# An antibody Fv against a Bacillaceae cytoplasmic protein

The target, a cytoplasmic protein from Bacillaceae or possibly one domain of it: MENHVKKAHRFSLNNRKDLEKDTICGCFYCLKIFSPVEITEWWDNEDTAVCPHCGIDSVIGESSGFPITKMFLKEMHKERF

The starting Fv: VH: QVQLVESGPEMRKPGESLKISCKTSGYTRRKPYIAWVRQLPGKGLQWMGIIDRDDSDKRYHPSVQGHVTMSTDSSLTTAYLQWSSLKASDTGIYYCARALLMSSGNTLIESWGQGTLVTVSS VL: DIQLTQSPDSLAVSLGERATINCKSSQSLLDSGNGRNGLAWYQHKSGQPPKLLFFWASSRDSGVSDRFSGSGSGTDFTLTIDNLQAEDVALYYCQHYYDNIYNFGQGTKLEIK

The two are predicted to dock like this:
């Protein structure tokens, strides 16, 4: 569990290509789950998603292979923050 | 979880130098900003400044500009606050804090160290 | 730079009642680019480091009780604590992160009446 959460965080960086094919994503700071089409701000040369709800670069999409659930996002939050 | 551990209490006389430290630990994917905030006796919290962890970008509150220096260790785990010449009015508690880059381009203090007590007296 | 003025400087409120703390900014904190106000609230209990309560004025940080709420926009902001508990005794600060110098308000001391 802990090892899986640490591996998941890397999918919040340079994730635009993956998010553009995803239908669901979540933020592990504010814990909101939403559609990637809502993302309007990108960092790292327009390649890293910024959460449209809290403004932090903590977005992970379903193509990461990790569950996009509030429970898993809470675990990522605890580990990172 | 990210943790910030500050160096221990310091006692000094006016005119002496001092360098205090703030060590960060835990998972970090992106180098965080470190803010310094002080609380002088009988006063509230005062933002002193912020530094990018690679020491490439730093801003000071005008009230401390030229009096203190913020810096970081090239090993990337420690931030420092230092005085070349302390004043009695520097007595207070000094917090380091992790600041997150926000969508506005500004930074939000998200977590705090335990504080370092600095006592400057004759 | 932008100054924040809190009111009151101190207040005493009975257990179970509502505490209200105001923060007024010398200029608008509303970012036209993202529609958010660059204002945060912190709780500072004796013997502990400060704790983030709210950011963007009304966004609750993780682990903050739903008895707390943040509101306001532009220049006027409010922290409200419903059903006041003994553990809420603390100093409360607003802080802006709108411009280059991120001043705190002077603080508000909350006590149990």
């Amino acid at each position: 569990m802990e090892n899986h959460v640490k591996k998941a965080h890397r999918f919040s960086l340079n994730n635009r290509k993956d998010l553009e094919k995803d239908t669901i994503c979540g933020c592990f700071y504010c814990l909101k789950i939403f559609s990637p089409v809502e993302i309007t701000e990108w960092w790292d040369n327009e390649d890293t998603a910024v959460c449209p709800h809290c403004g932090i670069d903590s977005v992970i999409g379903e193509s990461s292979g990790f569950p996009i659930t509030k429970m898993f996002l809470k675990e990522m939050h605890k580990e990172r923050f | 979880q990210v943790q910030l551990v500050e160096s221990g209490p310091e006692m000094r006389k006016p005119g002496e130098s001092l360098k205090i430290s703030c060590k960060t630990s835990g998972y970090t994917r992106r180098k965080p900003y470190i803010a310094w905030v002080r609380q002088l006796p009988g006063k509230g919290l005062q933002w002193m400044g912020i530094i990018d962890r690679d020491d490439s970008d730093k801003r000071y509150h005008p009230s401390v500009q030229g009096h203190v220096t913020m810096s970081t260790d090239s090993s990337l785990t420690t931030a420092y606050l230092q005085w070349s010449s302390l004043k009695a009015s520097d007595t207070g508690i000094y917090y380091c804090a992790r600041a997150l880059l926000m969508s506005s381009g500004n930074t939000l203090i998200e977590s705090w160290g335990q504080g370092t007590l600095v006592t400057v007296s004759s | 730079d932008i100054q924040l003025t809190q009111s009151p400087d101190s207040l005493a409120v009975s257990l179970g009642e509502r505490a209200t703390i105001n923060c007024k900014s010398s200029q608008s904190l509303l970012d036209s680019g993202n529609g958010r106000n660059g204002l945060a609230w912190y709780q500072h209990k004796s013997g502990q480091p400060p704790k983030l309560l709210f950011f963007w004025a009304s966004s609750r940080d993780s682990g903050v009780s739903d008895r707390f709420s943040g509101s306001g926009s532009g220049t006027d902001f409010t922290l409200t604590i419903d059903n006041l508990q003994a553990e809420d005794v603390a100093l409360y600060y607003c802080q802006h992160y709108y411009d280059n110098i991120y001043n705190f308000g002077q603080g508000t001391k909350l006590e149990i009446k």

The site includes the target's acidic D44 and D57, its aromatic Y29, W43 and F81, a loop from P52 to I56, and a helix carrying H77 and R80. Heavy CDR-H1 faces the aspartates, CDR-H3 reaches the aromatics, and the light chain meets the loop, Y29 and H77.

Binder residues are called heavy or light and numbered sequentially along each chain. All structures and outcomes here are model predictions, plausible but untested by experiment. The starting Fv is the current lead until a step improves on it.

## 1. Heavy R29S + S103R

Heavy R29, in CDR-H1, forms a salt bridge with target D57, hydrogen-bonds to S12 and rests against L13. Heavy S103, in CDR-H3, makes a backbone hydrogen bond with target G55.

Computed binding goes down. The binder shifts, and heavy S29 only grazes target H9, while heavy R103 keeps the backbone bond. Losing the salt bridge is the likelier cost.

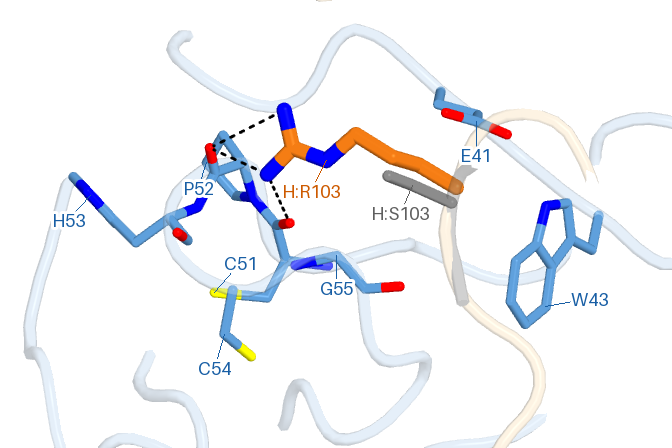
Heavy S103R near target E41, W43 and G55, with the old side chain gray, the new one orange and target residues blue. Only one of the repeated predictions is pictured each time, with dashes for its possible hydrogen bonds; a bond that most other predictions lack is treated as absent in the text.

## 2. Heavy S103R + light N34T

Heavy S103 again starts against target G55. Light N34, in CDR-L1, has no stable contact.

The pair is expected to hurt badly. The model cannot place the binder reliably, so contacts offer no explanation.

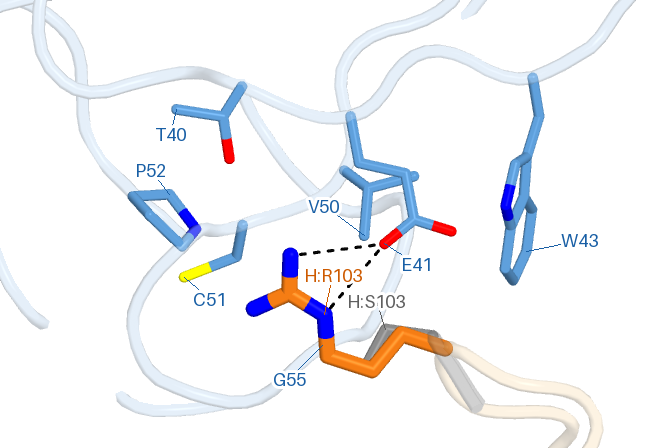
Heavy S103R with target E41, W43, V50 and G55.

## 3. Light R36M + F55L + W56F

These residues line the target loop. Light R36 and W56 hydrogen-bond to its backbone from P52 to C54, and light F55 lies against target Y29 and C54.

Computed binding drops. The binder moves, the hydrogen bonds disappear, and light L55 reaches only Y29. Methionine and phenylalanine side chains cannot donate hydrogen bonds, which this exposed backbone probably needs.

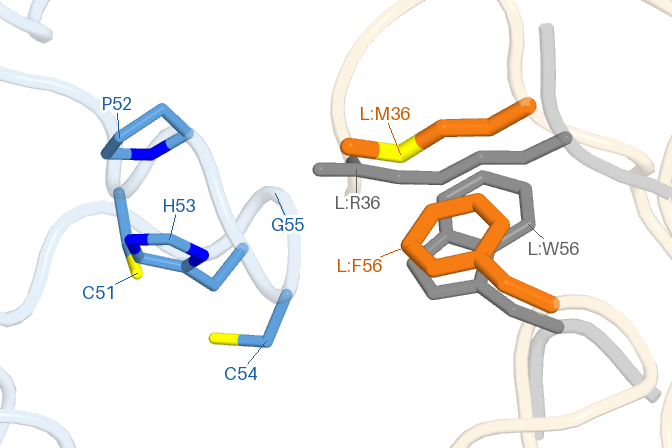
Light R36M and W56F beside the target loop from C51 to G55.

## 4. Heavy R98K + L100F

In CDR-H3, heavy R98 sits near the like charge of target R80, and heavy L100 nestles against target Y29 and F81.

Computed binding falls steeply, and no dependable complex emerges. A rigid ring may be too bulky between those aromatics, though the two mutations cannot be separated.

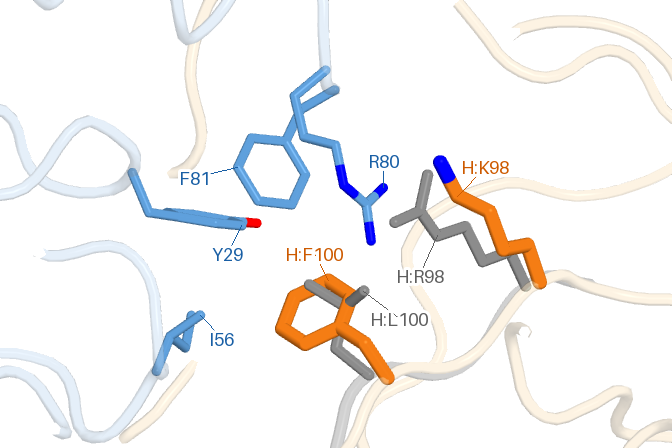
Heavy L100F and R98K with target Y29, I56, R80 and F81.

## 5. Heavy Y27F + R30Y + light S62H

Heavy Y27 brushes target R80, heavy R30 forms salt bridges with target D44 and D57, and light S62 touches target H77.

These mutations are expected to hurt. Heavy F27 settles against R80 and light H62 stays on H77, but heavy Y30 hardly reaches D57. A neutral ring seems a poor substitute for a positive charge beside the aspartates.

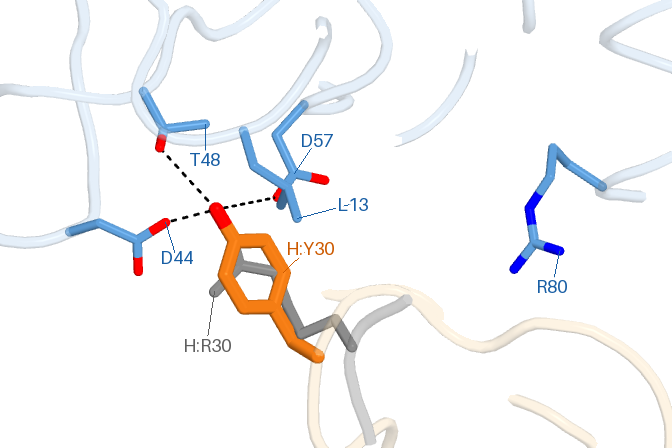
Heavy R30Y near target L13, D44 and D57.

## 6. Heavy S103R + light D61E + S62L

Heavy S103 contacts target G55. In CDR-L2, light D61 hydrogen-bonds to target Y29 and light S62 meets target H77.

Computed binding goes up, making this the current lead. With the binder repositioned, heavy R103 forms a salt bridge with target E41. The longer light E61 keeps its hydrogen bond and also leans on Y29, while light L62 covers target L31 as well as H77. All three could contribute, although S103R also appeared in two losing steps and may depend on its partners.

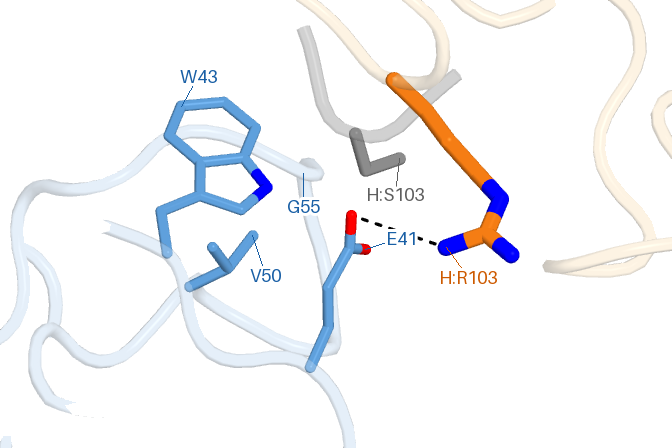
Heavy S103R with target E41, W43, V50 and G55.

## 7. Heavy R29L + R30L + L100F

Heavy R29 and R30 supply the salt bridges to target D57 and D44. Heavy L100 contacts target Y29 and F81.

The expected harm is large. The new leucines end up by target K6 and R80, away from the aspartates. Heavy F100 keeps Y29 but loses F81, and heavy E110 also leaves Y29. Removing the charges probably unmoors CDR-H1, and phenylalanine may again fit poorly.

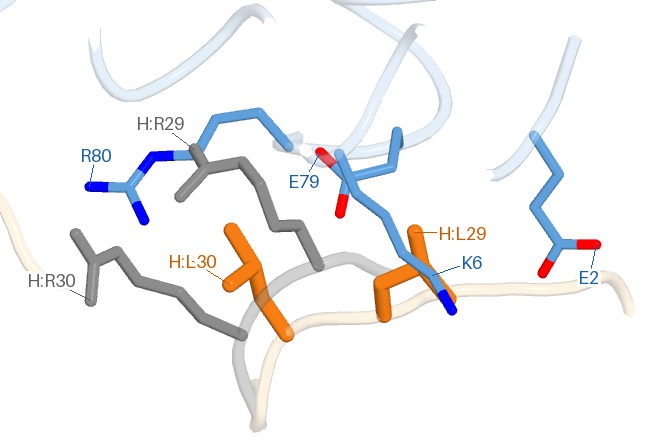
Heavy R29L and R30L near target K6 and R80, with the old binder overlaid on the new placement.

## 8. Heavy T28I + R29S + R53L + light L62S

Heavy T28 skims target R80, heavy R29 pairs with target D57, and heavy R53 in CDR-H2 has no lasting contact. Light L62 covers target L31 and H77.

Computed binding goes down sharply, leaving the binder's position uncertain. Giving up a salt bridge and a hydrophobic contact together is a plausible cause.

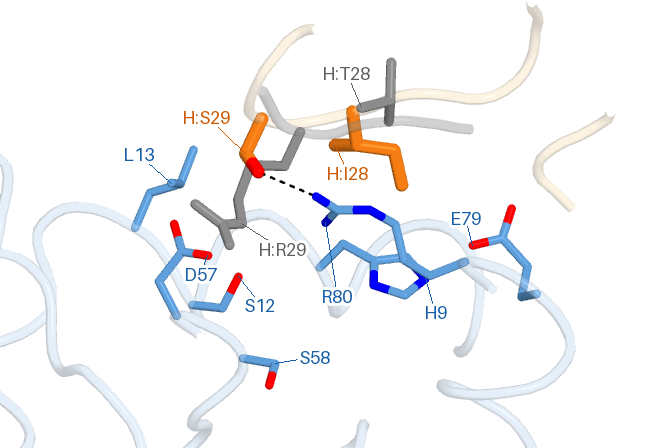
Heavy R29S and T28I with target S12, L13, D57 and R80.

## 9. Heavy M102L + light G38A

Heavy M102, in CDR-H3, rests on target I56. Light G38, in CDR-L1, makes no regular contact.

The combination is expected to help and becomes the current lead. The contacts do not explain why: heavy L102 only skirts target W43, G55 and I56, light A38 stays out of contact, and heavy R103 loses its salt bridge to E41. In this lead, heavy R103 lies along target E41 and W43 and hydrogen-bonds to the W42 backbone.

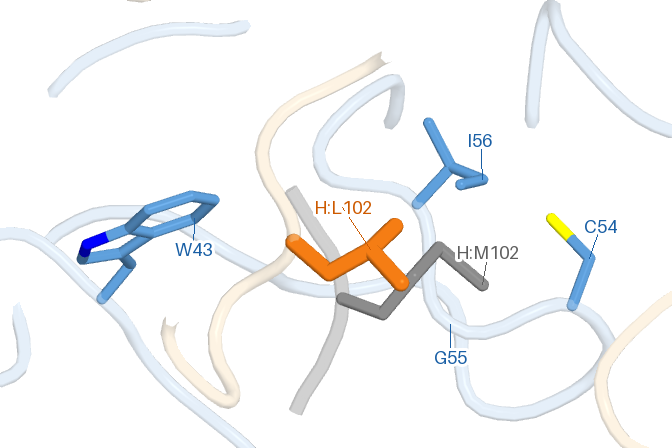
Heavy M102L beside target W43, G55 and I56.

## 10. Heavy R30N + light F55Y

Heavy R30 touches target W43 and pairs with D44 and D57. Light F55, a framework residue, sits against target Y29, C54 and I56.

Computed binding plunges. Heavy N30 merely grazes target L13, and light Y55 loses I56. Heavy R103 regains its E41 salt bridge but leaves W42 and W43. The missing charge at heavy 30 likely matters, and the added hydroxyl may suit the nonpolar patch poorly.

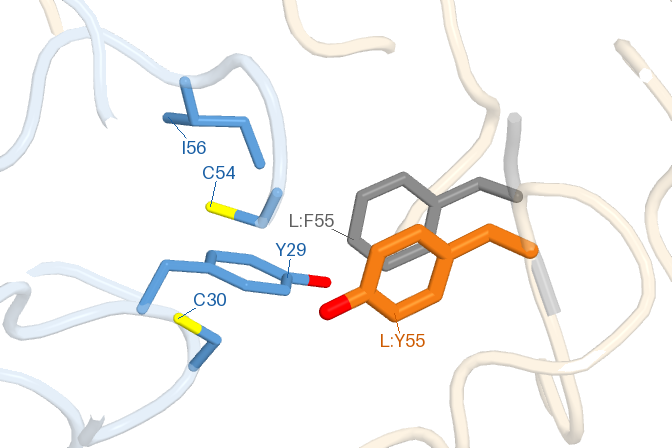
Light F55Y with target Y29, C30, C54 and I56.

## 11. Heavy E110D + light F55Y + L62N

Heavy E110, in CDR-H3, and light F55 both contact target Y29, and F55 also meets C54 and I56. Light L62 lies over target L31 and H77.

This set is expected to hurt greatly. The shorter heavy D110 and the polar light N62 keep only faint contact, and light Y55 again loses I56. Heavy R103 moves as in step 10. Thinner coverage around target Y29 and L31 is the likely problem.

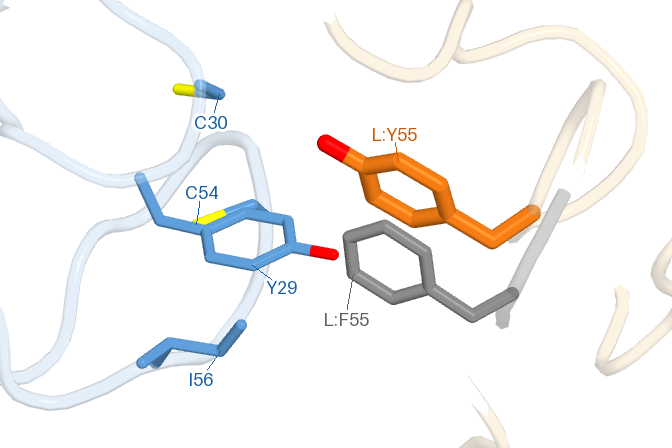
Light F55Y among target Y29, C30, C54 and I56.

## 12. Heavy L100I + L102M + light N34Q

Heavy L100 contacts target Y29 and F81, heavy L102 lightly meets W43, G55 and I56, and light N34 brushes target E41.

Computed binding goes far down, even though heavy I100 and M102 both reach target I56. Light Q34 loses contact, light F55 leaves C54, and heavy R103 swaps W42 and W43 for G55. A subtly reshaped CDR-H3 may be responsible, but the contacts hardly account for so large a loss.

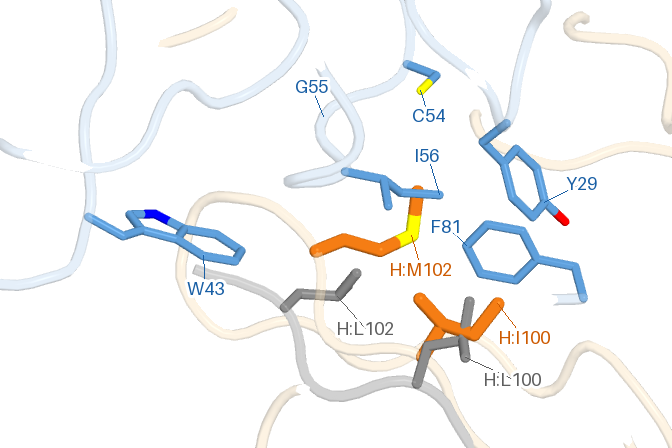
Heavy L100I and L102M with target Y29, W43, I56 and F81.

## 13. Heavy K31R + P32D + R98K + light S59L

Heavy K31 and P32, in CDR-H1, have no consistent contact. Heavy R98 just reaches target R80 and F81, and light S59, in CDR-L2, hydrogen-bonds to the backbone of target H53.

Computed binding rises, and this becomes the current lead. Heavy R31 lies against target W43 and forms salt bridges with D44 and D57. Heavy K98 hydrogen-bonds to the F81 backbone, light L59 rests on C54, and heavy D32 makes no contact. Heavy R29 trades S12 and L13 for F81.

The added charge pairing is an appealing explanation, though no mutation is isolated. R98K is evidently tolerated here, which casts more suspicion on L100F in step 4.

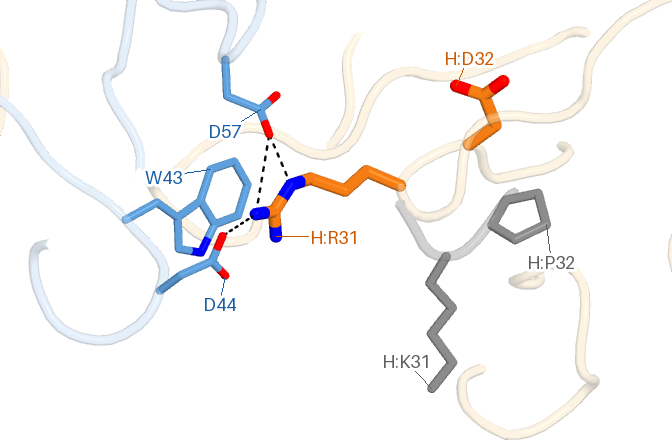
Heavy K31R and P32D with target W43, D44 and D57.

## 14. Heavy R31S + L101R

Heavy R31 pairs with target D44 and D57, and both it and heavy L101 lean on target W43.

The change is expected to hurt. Heavy R101 keeps W43, but heavy S31 scarcely meets D57. Heavy R30 also loses D44, and heavy K98 loses its bond to F81. Arginine at heavy 31 may help hold the neighboring contacts in place.

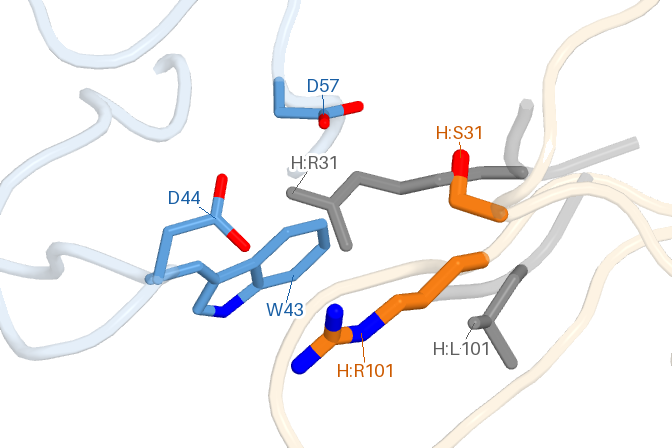
Heavy R31S and L101R near target W43, D44 and D57.

## 15. Heavy R30H + R31K + L100I

Heavy R30 pairs with target D44, heavy R31 with D44 and D57, and heavy L100 touches target Y29 and F81.

Computed binding declines. Heavy K31 preserves its salt bridges, so lysine can fill that role, but the mostly neutral heavy H30 loses contact. Heavy I100 trades F81 for I56, and heavy K98 also releases F81. The weakened hold on D44 and F81 probably explains the drop.

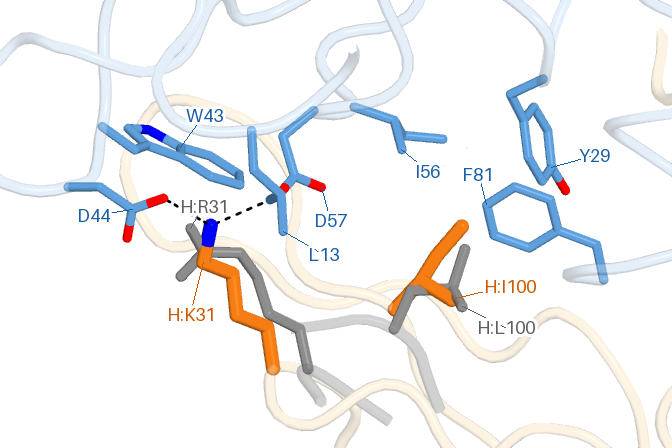
Heavy R31K and L100I with target Y29, D44, I56, D57 and F81.

## 16. Heavy R30W + R103P + light L62F

Heavy R30 pairs with target D44. Heavy R103 lies along target E41 and W43 and bonds to the W42 backbone, while light L62 covers target L31 and H77.

Computed binding goes down heavily. Heavy W30 only brushes target L13, heavy P103 touches W43 and V50 without the hydrogen bond, and heavy V2, R29 and K98 all lose F81. Light F62 keeps its contacts and adds K74, so the heavy mutations are the likelier cause.

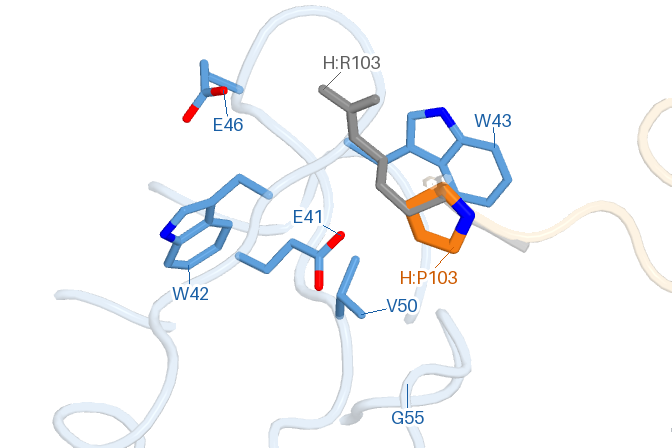
Heavy R103P with target E41, W42, W43 and V50.

## The final design

The best design is the lead from step 13: VH: QVQLVESGPEMRKPGESLKISCKTSGYTRRRDYIAWVRQLPGKGLQWMGIIDRDDSDKRYHPSVQGHVTMSTDSSLTTAYLQWSSLKASDTGIYYCAKALLLRSGNTLIESWGQGTLVTVSS VL: DIQLTQSPDSLAVSLGERATINCKSSQSLLDSGNGRNALAWYQHKSGQPPKLLFFWASLRELGVSDRFSGSGSGTDFTLTIDNLQAEDVALYYCQHYYDNIYNFGQGTKLEIK

It carries heavy K31R + P32D + R98K + M102L + S103R and light G38A + S59L + D61E + S62L. Its computed binding is far better than the start's, and the model is confident in its interface.

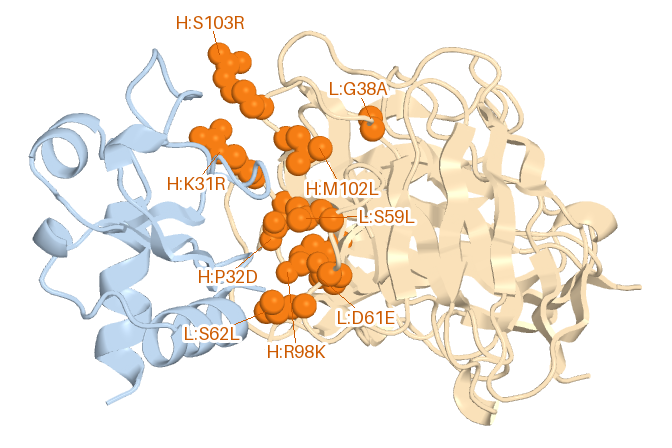
The final complex, with the target pale blue, the binder pale orange and the side chains changed from the start as orange spheres.

## What this target wants

Every step combines mutations, so these preferences are inferred from patterns.

Above all, the predictions favor positive charge facing target D44 and D57, supplied by arginines at heavy 29, 30 and 31. Every step that replaces one with an uncharged residue lowers computed binding.

Around target Y29 and F81, they favor leucine at heavy 100, phenylalanine at light 55, glutamates at heavy 110 and light 61, and a lysine at heavy 98 that reaches the F81 backbone. Target W43 is covered by heavy L101 and the long side chains of heavy R31 and R103. The target's P52 to C54 backbone suits the hydrogen-bond donors light R36 and W56, while leucines at light 59 and 62 cover C54 and the L31 and H77 patch.

The predictions argue against stripping those charges or donors, and against phenylalanine or isoleucine at heavy 100, tyrosine at light 55, and small polar residues at light 62.